# Minibinder designs against Porcincola intestinalis glutaredoxin

Target, glutaredoxin from Porcincola intestinalis: MKQVKAFILSGCPYCKKARLAYNELCENNASYREVPVDWILEDQQPDIADQYDYYYTPTMYVDEQKVYESHPGQTYEEIRDEVEKVLKAALA

Starting minibinder: QNFSPADEAEIEAIAEIAIRRARRKYELTEAHKEKIVSMVRDLFFEYEPGEIVQRVLAELPKLLN

This is the structural model for those sequences.
Amino acid sequence: MKQVKAFILSGCPYCKKARLAYNELCENNASYREVPVDWILEDQQPDIADQYDYYYTPTMYVDEQKVYESHPGQTYEEIRDEVEKVLKAALA
Amino acid sequence: QNFSPADEAEIEAIAEIAIRRARRKYELTEAHKEKIVSMVRDLFFEYEPGEIVQRVLAELPKLLN
């Protein structure tokens, strides 16, 4: 089982939506809860965030491979679909 | 606009995050950095810090032309 690192910022609405989507996905599928997810606040841990090459938050890596990076204009449903892809990749 | 010293410090902190991220893609002049600070200031009372950063970064490529 692979590890997920999710880079976020305080006060980022897309990050809030990704967290809510993660919670929804885990409530509806117990297998997703088994995936270790490390939510890294860039504003609190900039030295960790600087080791990764992303432009927007949230950005999610599965074992150091970028799987999802957000962009302006994403809906909740689009974000949830991307978070699910990340969880599936970690389970594969 | 009336920004307290604490507001100005927070504006600079938000701008620093945006500048650090932008330097990954672009070579920034001092004028570019001042523009980033100005954009953060313009948005400061409208949005939370993370959203301000995202909006500034989305607009930045247009301003570097």

All structures and binding outcomes here were predicted by computer, and none was measured.

## Design 1: Glu48Ala

The binder bearing Glu48Ala was predicted to perform like the starting design, which remained the current lead. In a binder loop, Glu48 had only grazed target Gly11. Alanine packed against it, to no evident benefit.

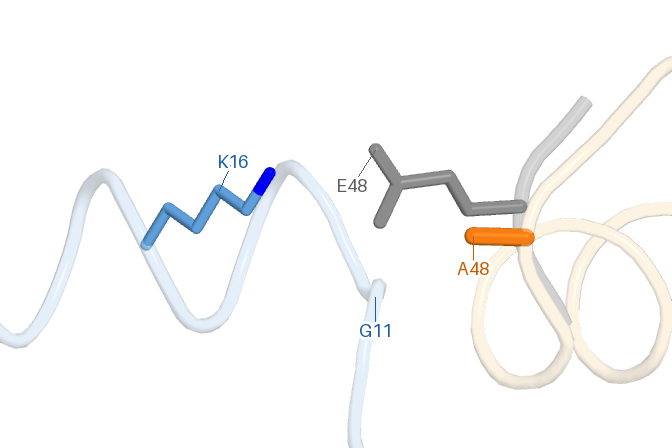
Glu48Ala near target Gly11 and Lys16, with the old side chain gray, the new one orange and target residues blue. In every panel, a dashed line is a polar contact in that particular model; only those that persist from model to model count as bonds in the text.

## Design 2: Glu51Met/Gln54Met

According to the prediction, Glu51Met/Gln54Met left the binder no better or worse at holding the target, and the pair was dropped. In helix 3, Met51 still rested on target Pro13 and made a backbone hydrogen bond with Gly11. Gln54 had packed on target Tyr56 and Thr57, hydrogen-bonding to the latter's backbone. Met54 lost that bond and lay against Tyr14, Tyr56 and Pro72, perhaps an even trade of polar for nonpolar contact.

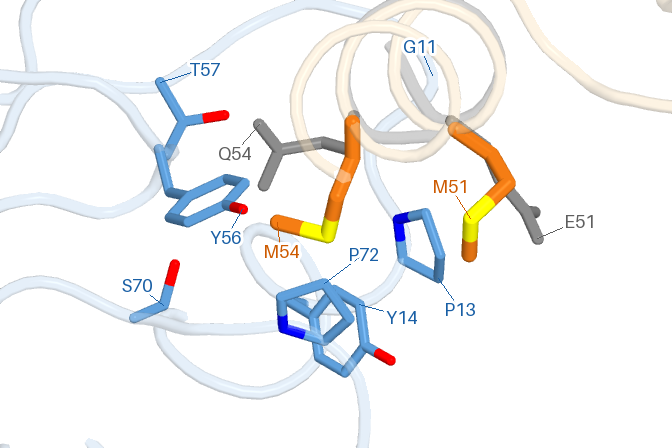
Glu51Met/Gln54Met with target Gly11, Pro13, Tyr14, Tyr56, Thr57 and Pro72.

## Design 3: Arg21Tyr

The Arg21Tyr variant was expected to lose affinity and was rejected. From helix 1, Arg21 had formed a salt bridge with target Glu42, packed against Tyr54 and Tyr55, and hydrogen-bonded to the Tyr55 backbone. The variant could not be placed reliably, but tyrosine lacks arginine's charge and flexibility, a plausible reason for the loss.

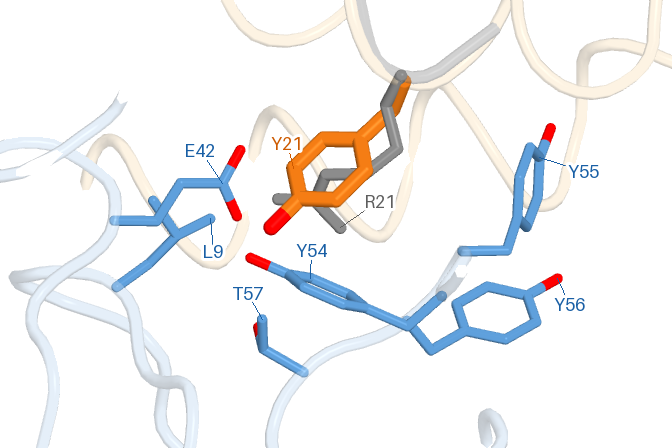
Arg21Tyr laid onto the earlier design's pose, with target Glu42, Tyr54 and Tyr55.

## Design 4: Pro49Met

With Pro49Met, computed binding came out far stronger, and this design became the current lead. Pro49, in helix 3, had made no lasting contact. Methionine reached target Leu9, Ser10 and Asp43, its flexible, nonpolar chain probably covering surface that proline left open. Binder Arg24 also gained packing on target Asp53, while Gln54 lost its hydrogen bond to Thr57.

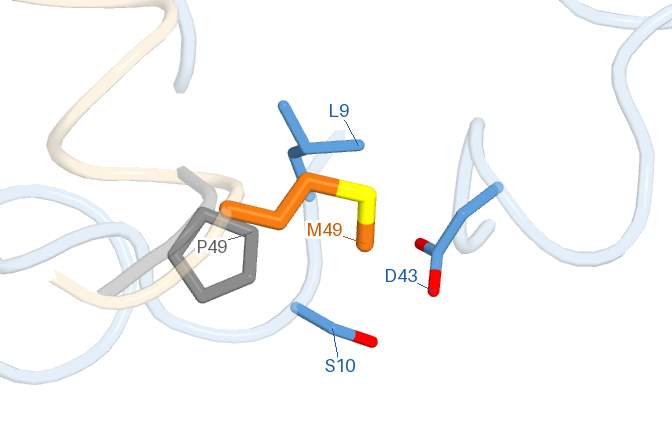
Pro49Met with target Leu9, Ser10 and Asp43.

## Design 5: Gln1Asn/Met49Phe

Put simply, Gln1Asn/Met49Phe made the modelled binder stick far less tightly, and the lead stood. Neither residue at position 1 engaged the target. Phe49 kept target Asp43 but lost Leu9 and Ser10, and binder Arg21 lost contacts it made with Thr57 in the lead. The rigid ring was the likelier culprit, though it was not tested alone.

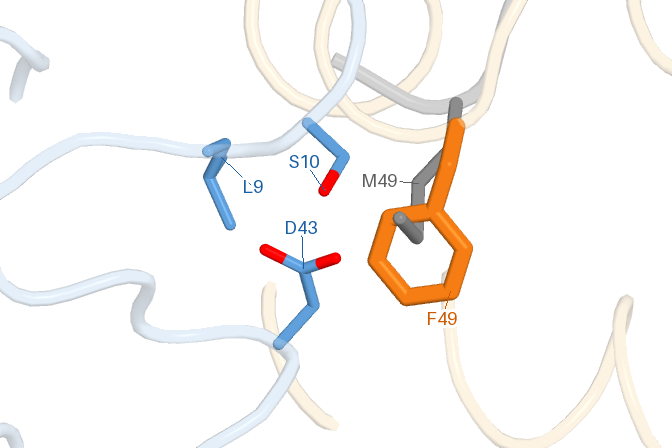
Met49Phe with target Leu9, Ser10 and Asp43.

## Design 6: Leu57Ala

Given Leu57Ala, the model expected greatly diminished binding, so leucine stayed. In helix 3, Leu57 had packed on target Tyr55 and hydrogen-bonded to it through its own backbone. Alanine kept both contacts and added Tyr56, but binder Ile17 left target Leu9, and Arg21 lost packing on Tyr54 and Thr57. The smaller side chain may have let the binder settle differently.

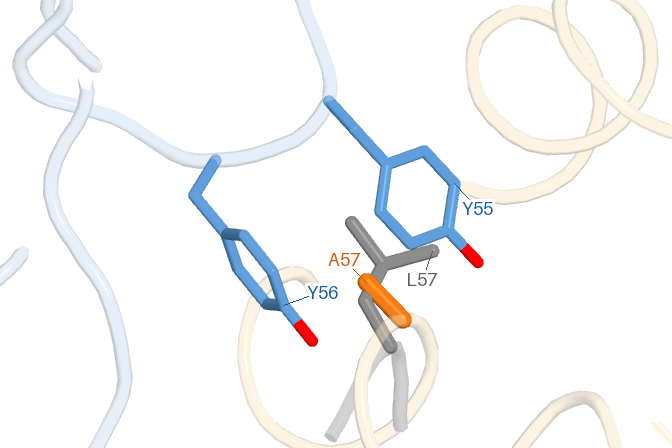
Leu57Ala with target Tyr55 and Tyr56.

## Design 7: Arg20Glu/Lys25Arg

The binder bearing Arg20Glu/Lys25Arg underperformed the current lead in the prediction and was set aside. In the lead's helix 1, Arg20 only brushed the target, whereas Glu20 put a negative charge beside target Asp50. Arg25 kept lysine's packing on target Tyr55 and gained a salt bridge with Asp53, but came near positive Lys66. Either repulsion could have contributed, as could binder Arg21's lost hydrogen bonds to Tyr55 and Thr57.

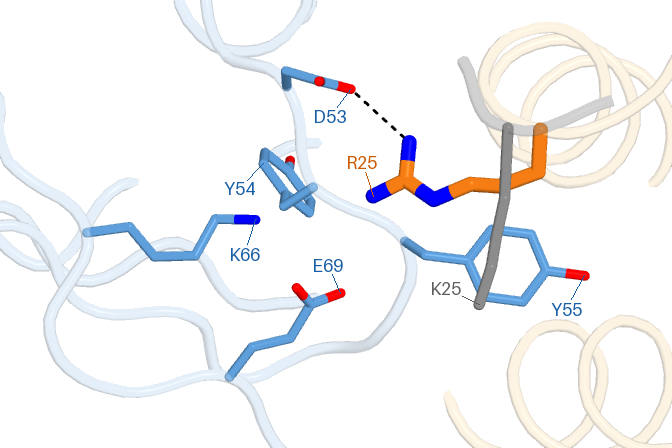
Lys25Arg with target Asp53, Tyr55 and Lys66.

## Design 8: Arg24Tyr/Leu57Val

According to the prediction, Arg24Tyr/Leu57Val made the binder much worse at holding the target, and neither was kept. From helix 1, Arg24 had hydrogen-bonded to the backbone of target Ala49, Tyr52 and Tyr54 and paired with Asp50. Of these, tyrosine retained only Tyr52, while adding a hydrogen bond to Asp53. Val57 touched target Tyr55 and Tyr56 but lost the backbone bond. Both changes looked costly, and their effects could not be separated.

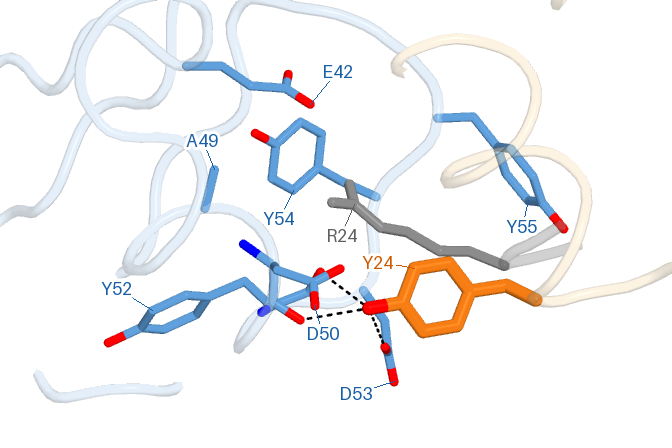
Arg24Tyr with target Ala49, Asp50, Tyr52, Asp53 and Tyr54.

## Design 9: Arg21Lys/Leu57Lys

The Arg21Lys/Leu57Lys variant was expected to roughly keep the lead's affinity and did not replace it. Lys21 gave up the salt bridge with target Glu42 and hydrogen-bonded to the backbone of Ala49 and Tyr52, while binder Arg24 lost its Asp50 salt bridge. Lys57 preserved leucine's contacts and added a hydrogen bond to the target Tyr55 backbone. Its long carbon chain may have stood in for leucine, with the new bonds offsetting the losses.

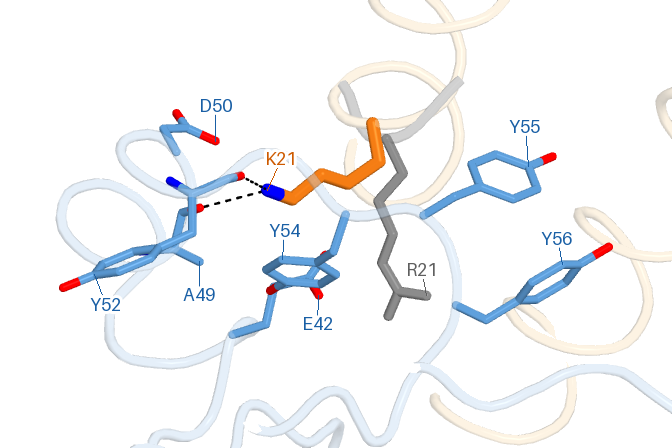
Arg21Lys with target Glu42, Ala49, Tyr52 and Tyr54.

## Design 10: Arg21Lys/Glu51Lys

With Arg21Lys/Glu51Lys, computed binding came out far weaker, and the pair was discarded. No dependable pose emerged, so contacts could not explain the drop. Lys21, tolerated beside Lys57, was evidently not a safe replacement for arginine in every setting.

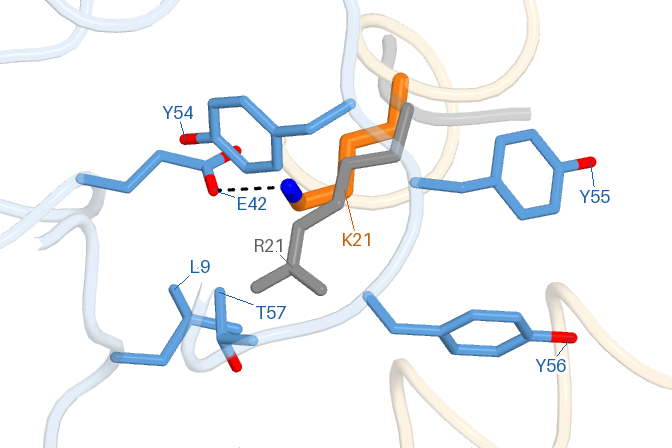
Arg21Lys with target Glu42, Tyr54, Tyr55 and Thr57.

## Design 11: Glu51Asp/Leu57Ile

Put simply, Glu51Asp/Leu57Ile was predicted to make the binder stick far less tightly, leaving the lead in place. Asp51 reproduced glutamate's contacts with target Gly11 and Pro13. Like valine, Ile57 touched target Tyr55 and Tyr56 without the backbone bond, and binder Arg21 lost packing on Tyr54 and Tyr55. Branching close to the backbone may fit poorly here, although the shorter Asp51 could also have mattered.

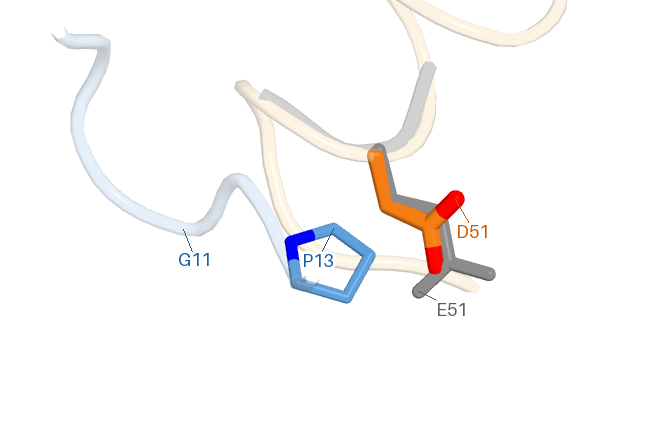
Glu51Asp with target Gly11 and Pro13.

## Design 12: Arg20Phe

Given Arg20Phe, the model expected much poorer binding, so arginine stayed. Arg20 had lain loosely near target Glu42, Pro46 and Asp50. Phenylalanine packed on Asp50, while binder Arg24 lost its salt bridge to that residue and Arg21 lost Thr57. This acidic patch appeared to suit a positive neighbour better than a nonpolar ring.

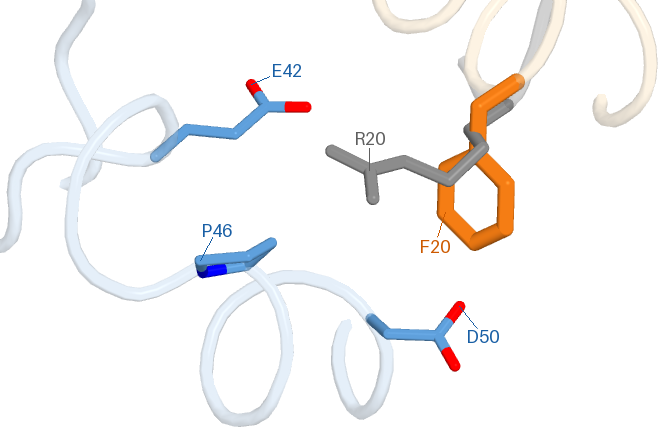
Arg20Phe with target Glu42, Pro46 and Asp50.

## Design 13: Leu57Phe

The binder bearing Leu57Phe fell far short of the current lead in the prediction and was rejected. The ring packed on target Tyr55 and Tyr56, but the backbone bond disappeared. As with alanine, binder Ile17 moved from target Leu9 to Asp43 and Arg21 lost Tyr54, suggesting that too much bulk, like too little, shifted helix 1.

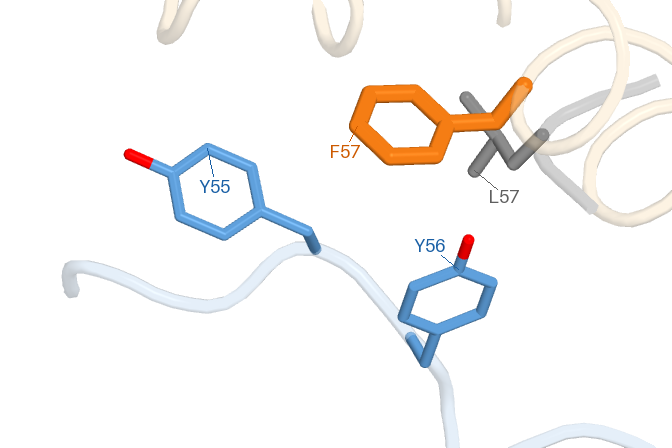
Leu57Phe with target Tyr55 and Tyr56.

## Design 14: Ala22Gly/Leu57Tyr

According to the prediction, Ala22Gly/Leu57Tyr made the binder far worse at holding the target, and both were dropped. Binder Tyr57 behaved like phenylalanine, touching target Tyr55 and Tyr56 without the backbone bond, and Ile17 again left Leu9. Gly22 lost alanine's faint contact with target Tyr55 and might also have loosened helix 1.

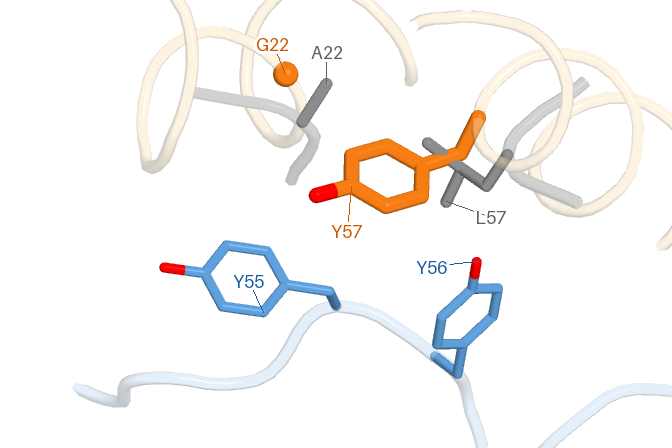
Ala22Gly/Leu57Tyr with target Tyr55 and Tyr56.

## Design 15: Glu51Lys

The Glu51Lys variant was expected to keep about the same affinity, so the lead was unchanged. Lysine retained the packing on target Pro13 and the backbone bond with Gly11, neither of which needs a particular charge. The loss in design 10 therefore probably came from Lys21 or from the combination.

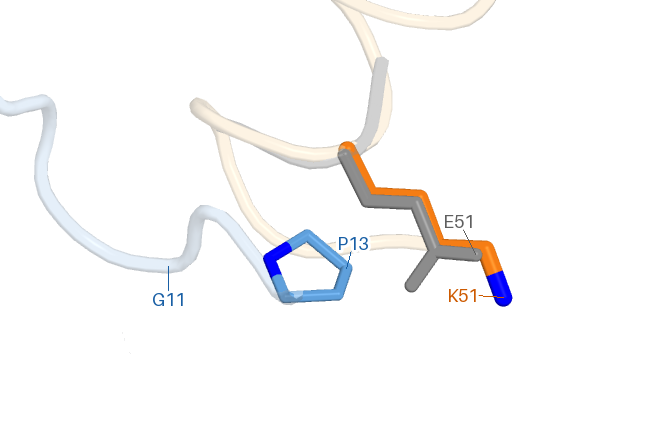
Glu51Lys with target Gly11 and Pro13.

## Design 16: Leu43Ile/Pro61Glu

With Leu43Ile/Pro61Glu, computed binding came out stronger, and this design became the current lead. Position 43, in helix 2, stayed clear of the target. Pro61 had scarcely reached target Tyr55, whereas Glu61 packed on Tyr56 and hydrogen-bonded to it. Binder Gln54 also regained its bond to the target Thr57 backbone. The Tyr56 contact, and perhaps removing a proline from helix 3, could explain the gain, but neither mutation was isolated.

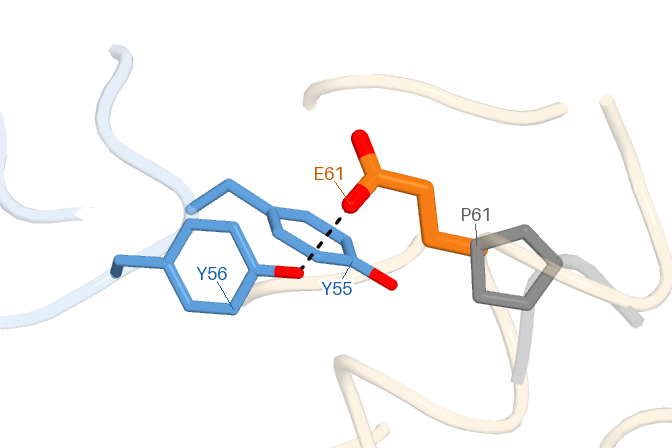
Pro61Glu with target Tyr55 and Tyr56.

## Design 17: Ile17Thr/Tyr26Trp

Put simply, Ile17Thr/Tyr26Trp made the modelled binder stick much less tightly, and the pair was not kept. In helix 1, Ile17 had packed on target Leu9, but the smaller, polar threonine merely skimmed Glu42. In the loop, Trp26 rested on target Tyr55 as tyrosine had, and binder Arg21 lost Thr57. The missing Leu9 contact was the likelier cause, though tryptophan could not be excluded.

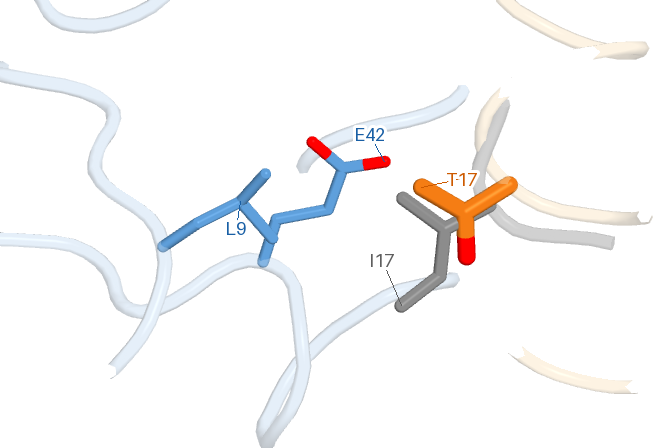
Ile17Thr with target Leu9 and Glu42.

## What this target wants from a binder

Design 16 was the best overall. It carried Leu43Ile, Pro49Met and Pro61Glu and was predicted to bind far better than the start, with a confidently modelled interface.

Final sequence: QNFSPADEAEIEAIAEIAIRRARRKYELTEAHKEKIVSMVRDIFFEYEMGEIVQRVLAELEKLLN

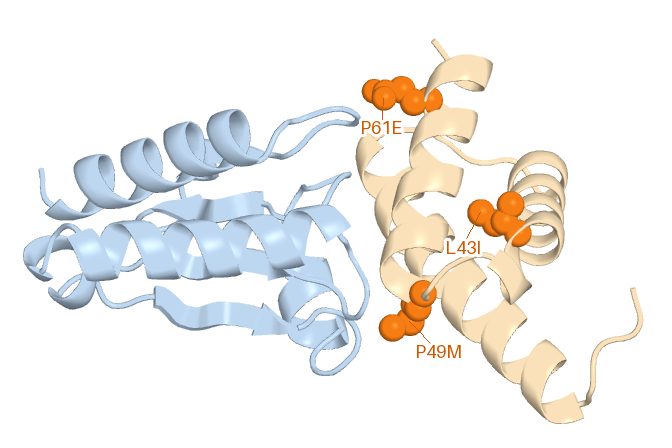
The final complex, with the target pale blue, the binder pale orange and side chains that differ from the start as orange spheres.

The predictions favored nonpolar cover for target Leu9, supplied by binder Ile17, Val53 and the flexible Met49. On helix 1 they favored arginines: Arg20 and Arg24 paired with target Asp50 and Arg21 with Glu42, while Arg21 and Arg24 also hydrogen-bonded to the target backbone between Ala49 and Tyr55.

Against target Tyr55, they favored leucine at binder position 57, with its backbone hydrogen bond intact. Lysine was tolerated there in one pairing. Target Tyr56 was served by a hydrogen-bonding Glu61, with binder Gln54 packed alongside. Binder positions 48 and 51 looked more permissive.

The predictions argued against aromatic rings at binder positions 20, 21, 24, 49 and 57, small or β-branched residues at 57, an acid at 20 and a small polar residue at 17, although several of these were seen only in paired mutations. Overall, they favored extending the interface from underused positions while preserving the arginine network.